# Nanobody substitutions against a Dysgonomonas DUF2846 domain-containing protein

Target, the DUF2846 domain-containing protein: MKKLLIIGLLVNICTTLSAQDTLSVEENINMLQYPSEGRCMVYITRRSSAAMLISFKIFDGDIFLGKLKANKYFAYECDPGEHVFIARSENTDYVDATLEANKIYVIDAQVKMGIVKAKVKMVPLDKKHKKYEKEKKKFFEFIEKKKGELLVTDDEEETEDEPEDETPNKLVKKFYDKKEKGDKLTMMTSDMYIDV

Starting nanobody, numbered sequentially along the chain: QVQLQESGGGLVQPGGSLRLSCAASGRAFDSYKMSWFRQAPGKEREFVATAYYYSDKPFYADSVQGRFTVSRDNAKNTVYLQMNSLKPEDTAVYYCAIPKASGGLRTRDYWGQGTQVTVSS

Folding the sequences together gives this model.
Amino acid sequence: MKKLLIIGLLVNICTTLSAQDTLSVEENINMLQYPSEGRCMVYITRRSSAAMLISFKIFDGDIFLGKLKANKYFAYECDPGEHVFIARSENTDYVDATLEANKIYVIDAQVKMGIVKAKVKMVPLDKKHKKYEKEKKKFFEFIEKKKGELLVTDDEEETEDEPEDETPNKLVKKFYDKKEKGDKLTMMTSDMYIDV
Amino acid sequence: QVQLQESGGGLVQPGGSLRLSCAASGRAFDSYKMSWFRQAPGKEREFVATAYYYSDKPFYADSVQGRFTVSRDNAKNTVYLQMNSLKPEDTAVYYCAIPKASGGLRTRDYWGQGTQVTVSS
Repeated sequence: MKKLLIIGLLVNICTTLSAQDTLSVEENINMLQYPSEGRCMVYITRRSSAAMLISFKIFDGDIFLGKLKANKYFAYECDPGEHVFIARSENTDYVDATLEANKIYVIDAQVKMGIVKAKVKMVPLDKKHKKYEKEKKKFFEFIEKKKGELLVTDDEEETEDEPEDETPNKLVKKFYDKKEKGDKLTMMTSDMYIDV
Repeated sequence: QVQLQESGGGLVQPGGSLRLSCAASGRAFDSYKMSWFRQAPGKEREFVATAYYYSDKPFYADSVQGRFTVSRDNAKNTVYLQMNSLKPEDTAVYYCAIPKASGGLRTRDYWGQGTQVTVSS
């Protein structure tokens, strides 16, 4: 298949790109878990192999989603509206999110150097970012490669994994305190859904 | 564990108003969000509105935006739904819901028993 490098022939470029894009879109569609009608899907990935012994605790507001290990991901179905995604390791990181119904969003939990453990930084996939196509490709390659390793948090892990020194409600309060003070916060706006 | 009690439903003429209440008790005292859902006969349950504990910016379904107002009294652990300009298509059983704190990758909620709203002439 010819790449998107059609010199001097716009019709030829469009035709070749259309054929290539059609195949890529169909492959991407087949890899995704879509939300139920009126709901949202949020992929939270940890593509990095760094700090394999360290798990990130992941929350949506006061809801514990599970522990995210290196080379794993969640596919999380939720309601539309405001969400605060929280990741905890040595630090706490927040994503201020607004989700639109029937859309799929992607966040990568990146590993940063910590003093005792790893630190976490959550990075939403943003179609306005200049590296969007590269990051989208990395996302699809990752979930295809990890298809049989979808991390599923179930009921038997739910309560024993909460932070001992801070409850989820306290974490949400800290987020709103930072927002009220005008601190810089990572945003995932409703238009940042993934293009297939 | 968590108990939710809806009230304020009834029969109302088109264009009328109703105010629903939902009181929560048990460990739900400071739940991050409280939501309204509705289920019309023969239809699936649909989202209506959400009030947040730490934010005064509610979220609404498109079908009710501008007609319904949700509010929350944190001191009473109660959420309200003011429904104005009611239409026959708003006829449904209205439920309040609080997400289960350990719900995992699919949201699981505590639900009330519901309150019937009927909009008919």

All structures here are computed, and every binding effect is a prediction rather than a measurement.

## Step 1: Y54L, F59A, G104R

Binder Y54 in CDR2 rests on the target's helical V172, K173 and Y176, F59 covers target P80 and G81, and G104 in CDR3 grazes target I63–L65 and Y76. With Y54L, F59A and G104R, the variant is expected to be a far weaker binder, so the start remains the running best. No reliable complex emerges. Lost aromatic packing or the bulky arginine could be responsible.

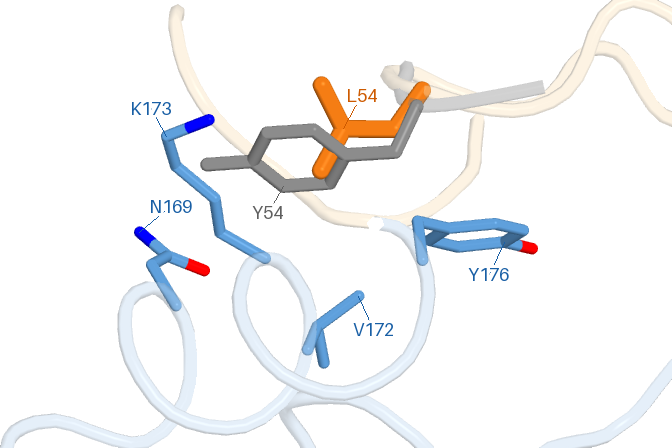
Y54L, with the old side chain gray, the new one orange, and target N169, V172, K173 and Y176 blue. Only one of the repeated predictions is pictured each time, with dashes for its possible hydrogen bonds; the discussion ignores those that don't recur across predictions.

## Step 2: L105V

L105V shortens a CDR3 leucine that contacts target F74 and shares a backbone hydrogen bond with target E77. Expected binding is about unchanged, and leucine stays. Valine retains the F74 contact without the hydrogen bond, while binder framework residues F37 and F47 reach target D79, possibly compensating.

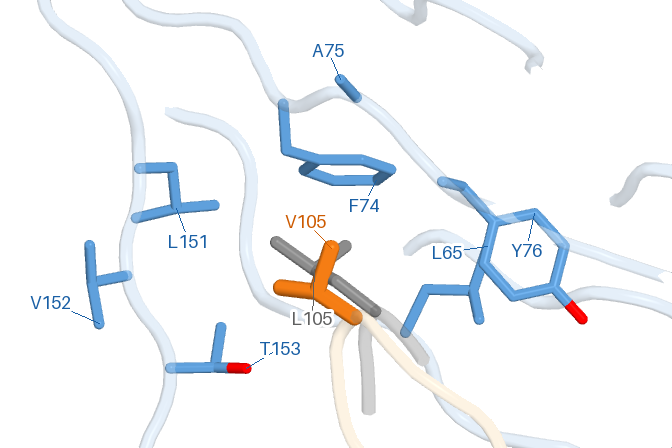
L105V beside target L65, F74, A75 and Y76.

## Step 3: F59Q, S102R, L105I

These substitutions replace binder F59 over target P80 and G81, S102 near target F64 and T159, and L105 against target F74 and E77. A much weaker binder is expected, and none is kept. The variant cannot be placed reliably; polar glutamine may be a poor replacement for a ring lying against proline.

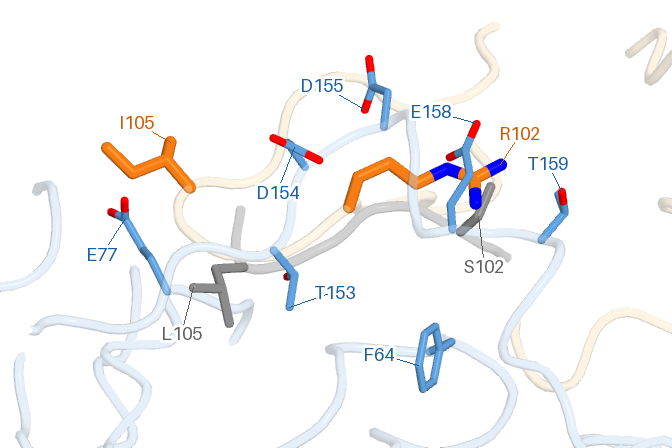
L105I and S102R laid onto the earlier pose, near target F64, E77, D154 and T159.

## Step 4: Y54K, S55I, R106S

Binder Y54 and S55 lie against the target helix around Y176, and R106 forms a salt bridge with target E77. Together, Y54K, S55I and R106S are expected to give a far weaker binder and are dropped. The binding geometry is uncertain. Lysine near target K173 and loss of the salt bridge are both plausible costs.

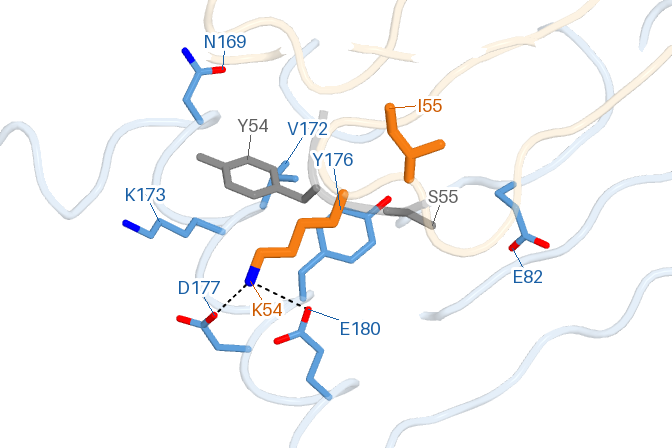
Y54K and S55I beside target V172, K173 and Y176.

## Step 5: D30Q, P99Y, S102E

Binder D30 in CDR1 hydrogen-bonds to target N169, P99 contacts target I63, and S102 skims target F64 and T159. The variant is expected to be a weaker binder than the running best, which stands. In a shifted pose, Q30 only brushes N169, Y99 still meets I63, and E102 has no lasting partner. New framework contacts with target D79 and P80 apparently fail to offset the lost hydrogen bonding.

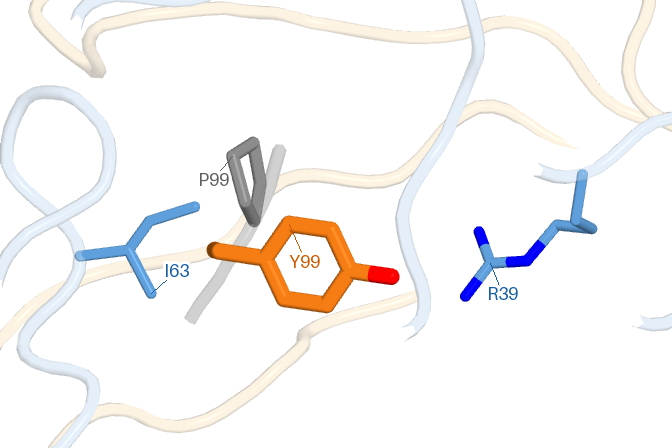
P99Y with target R39 and I63.

## Step 6: S55P

S55P replaces the CDR2 serine resting against target Y176. The expected result is a weaker binder, so serine stays. Proline loses that contact and the pose moves, although binder Y32 and D56 gain hydrogen bonds to Y176. Its constrained backbone may distort the loop.

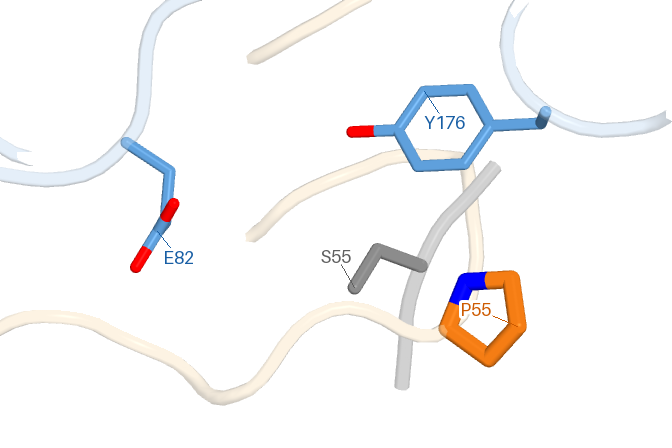
S55P with target E82 and Y176.

## Step 7: K57R, L105M, R108Y

Binder K57 lightly contacts target E82, L105 meets target F74 and E77, and R108 pairs with target D155. This combination is expected to be a weaker binder and is not retained. R57 gains a salt bridge to E82 but approaches the target's positive K179. M105 spreads across target F74–Y76 without the backbone hydrogen bond, and Y108 disengages. The lost bonds and added repulsion probably outweigh the gains.

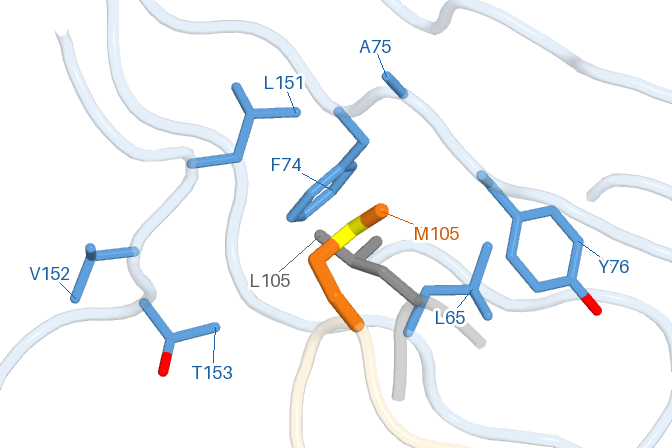
L105M beside target F74, A75 and Y76.

## Step 8: Y52E, A101D, L105D

Binder Y52, A101 and L105 hydrogen-bond to the target backbone at E82, F64 and E77, respectively. Making all three acidic is expected to yield a far weaker binder, leaving the running best unchanged. No dependable pose is found. Repulsion is plausible, since this target surface is already rich in carboxylates.

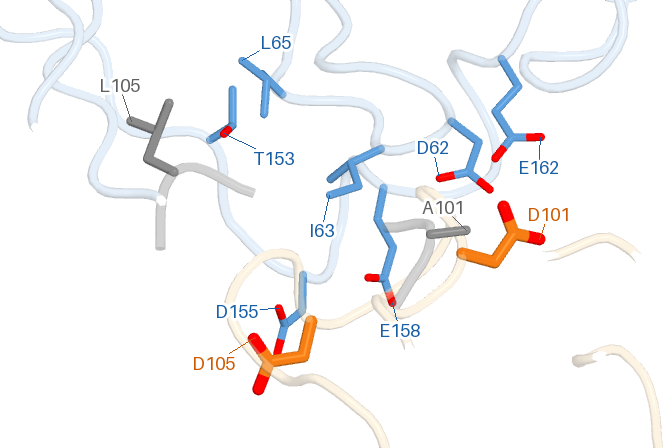
L105D and A101D laid onto the earlier pose, near target D62, I63, D155 and E158.

## Step 9: Y52W

Y52W replaces a CDR2 tyrosine that leans on target E82 and hydrogen-bonds to its backbone. This substitution alone is expected to make a much weaker binder, and it is discarded. The complex cannot be modelled with confidence. Tryptophan is larger and lacks the hydroxyl, suggesting that aromatic character alone is insufficient here.

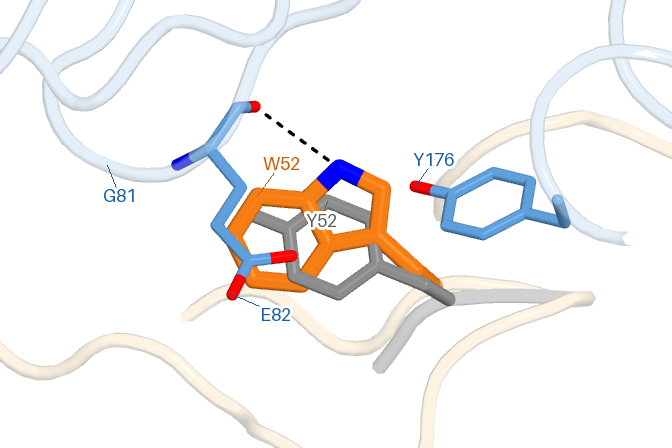
Y52W with target G81, E82 and Y176.

## Step 10: Y54F, S102T, G104V

Binder Y54 sits on the target helix, while S102 and G104 lie loosely around target F64. With Y54F, S102T and G104V, a weaker binder is expected, and the running best holds. F54 preserves the helix contacts and adds target N169, T102 and V104 remain marginal, and the framework reaches target D79 and P80. These contacts do not explain the decline.

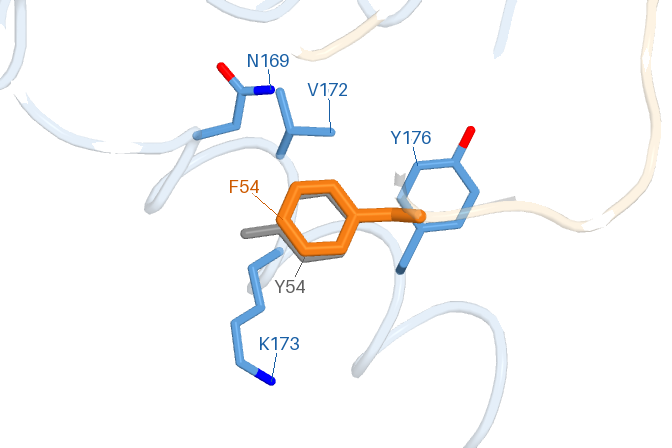
Y54F beside target N169, V172, K173 and Y176.

## Step 11: F59N

F59N removes the binder ring covering target P80 and G81. The variant is expected to be a far weaker binder and is set aside. It has no trustworthy pose. As with alanine and glutamine in the earlier combinations, asparagine probably lacks the broad nonpolar face that suits this loop.

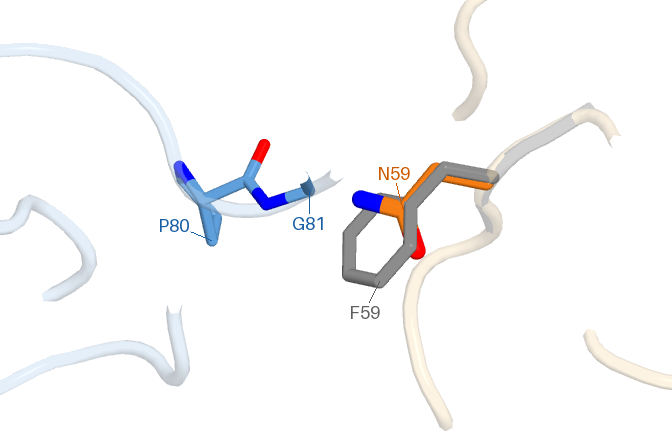
F59N laid onto the earlier pose, beside target P80 and G81.

## Step 12: R108P

R108P replaces the CDR3 arginine salt-bridged to target D155. It is expected to produce a weaker binder, so arginine remains. Proline, like tyrosine before it, makes no persistent target contact, which suggests that the charge pair matters.

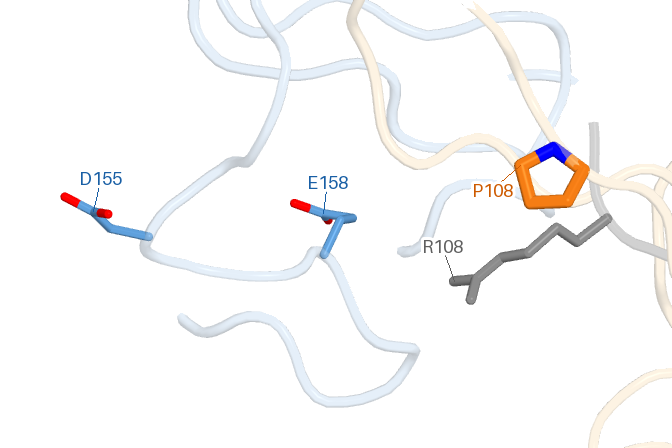
R108P with target D155 and E158.

## Step 13: K33Y, F59W, P99L

Binder K33 in CDR1 only grazes target H83, F59 covers target P80 and G81, and P99 contacts target I63. The variant carrying K33Y, F59W and P99L is expected to be a stronger binder and becomes the running best.

Y33 hydrogen-bonds to target D60 and H83 and lies against D60, G61 and I63. W59 keeps the loop contacts and extends to target T98, whereas L99 only brushes target I63 and D79. As the pose shifts, binder Y32 gains a hydrogen bond to target Y176, binder F37 and F47 meet D79, and binder D30 loses a hydrogen bond to target N169. The new aromatic residues plausibly drive the gain, although neither is tested alone.

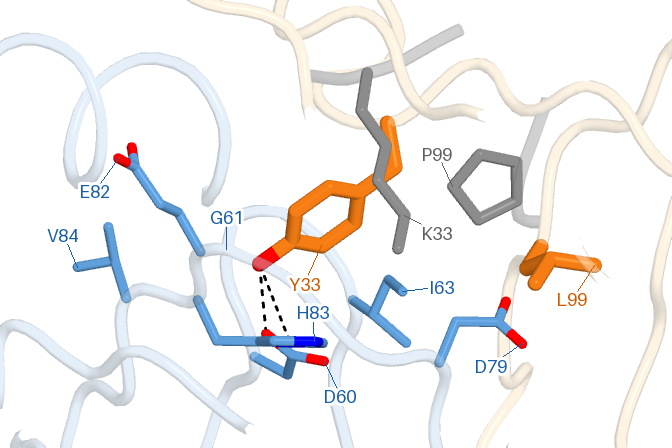
K33Y and P99L among target D60, G61, I63, D79 and H83.

## Step 14: A101G

A101G removes the methyl group of a CDR3 alanine that now only skims target I63–L65. A stronger binder is expected, and the substitution joins the running best. Glycine remains in light contact with I63 and F64, while binder R106 approaches the like-charged target R39. The contacts do not account for the gain; added backbone freedom may ease the loop's fit.

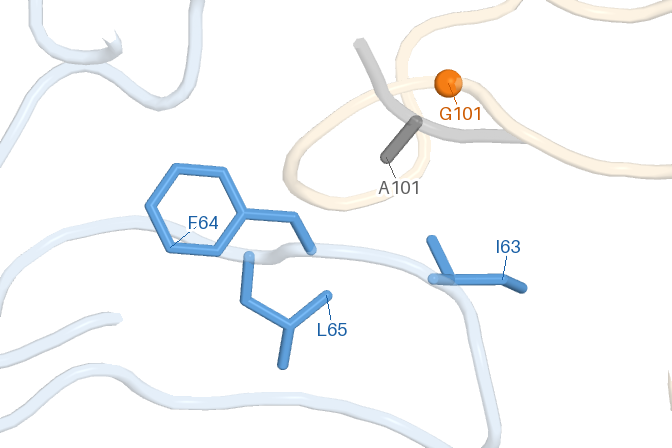
A101G beside target I63, F64 and L65.

## Step 15: S55R, S102H, G103F

Binder S55 contacts target Y176, while S102 and G103 sit lightly by target F64, L65 and T153. Enlarging all three is expected to give a far weaker binder, and none carries forward. No convincing complex results, perhaps because these loop positions have little room for bulk.

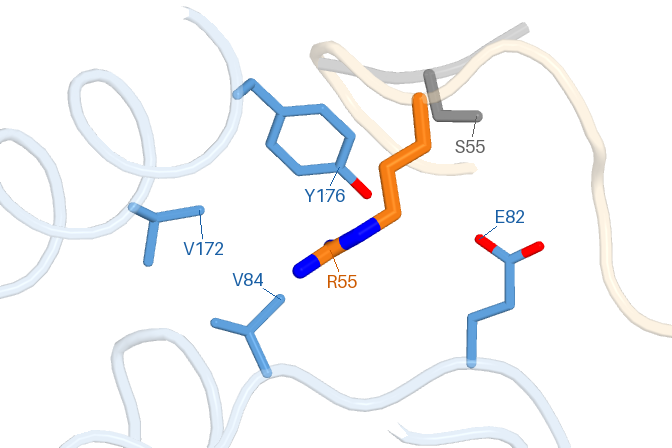
S55R laid onto the earlier pose, near target E82, V84, V172 and Y176.

## Step 16: S55E, K100N, T107Y

Binder S55 rests on target Y176, K100 forms a salt bridge with target D62, and T107 has no consistent partner. The variant is expected to be a much weaker binder and is rejected. In a shifted pose, E55 still meets Y176 and N100 merely brushes target I63. Y107 contacts target I63, F64 and T153 and hydrogen-bonds to the F64 backbone. Losing the salt bridge while adding negative charge near an acidic surface may outweigh these new contacts.

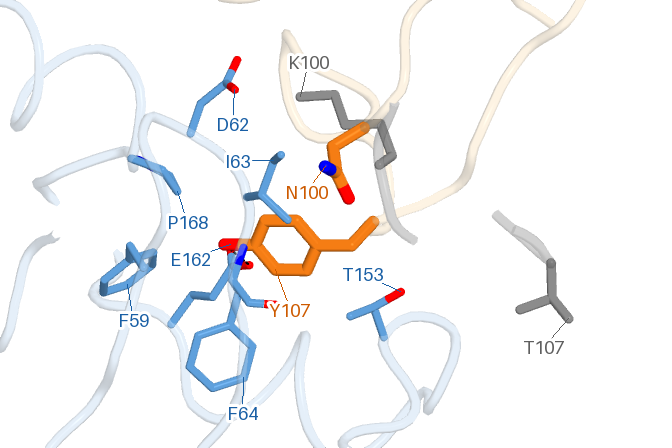
T107Y and K100N, with the old binder laid onto the new pose, near target D62, I63, F64 and T153.

## The design with K33Y, F59W, P99L and A101G

The overall best design carries these four substitutions. It has a confidently predicted interface and is expected to be a far stronger binder than the start.

Final sequence: QVQLQESGGGLVQPGGSLRLSCAASGRAFDSYYMSWFRQAPGKEREFVATAYYYSDKPWYADSVQGRFTVSRDNAKNTVYLQMNSLKPEDTAVYYCAILKGSGGLRTRDYWGQGTQVTVSS

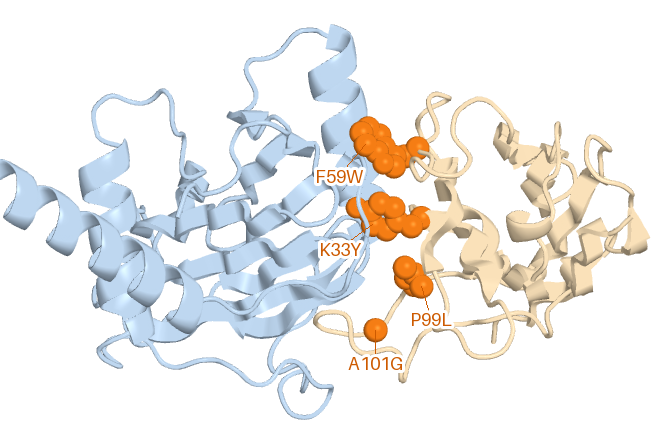
The whole final complex, with the target pale blue, the binder pale orange, and side chains that differ from the start as orange spheres.

## What the predictions favor

The predictions favor aromatic side chains across CDR1 and CDR2. Binder Y32 and Y54 lie against the target helix, Y33 bonds to target D60 and H83, and Y52 bonds to the backbone of target E82. Position 59 suits phenylalanine or tryptophan over target P80 and G81, with framework F37 and F47 against neighboring D79.

Polar contacts complete the interface. Binder D30 hydrogen-bonds to target N169 in the final model, K100 pairs with target D62, and R108 pairs with target D155 and E158. The models favor keeping those positive charges, along with serine at binder position 55 and glycine at 101.

They disfavor tryptophan at binder position 52, nonaromatic residues at 59, and proline at 55 or 108. Added acidic residues and extra bulk at 102–104 also look unfavorable, although that evidence comes only from combined substitutions.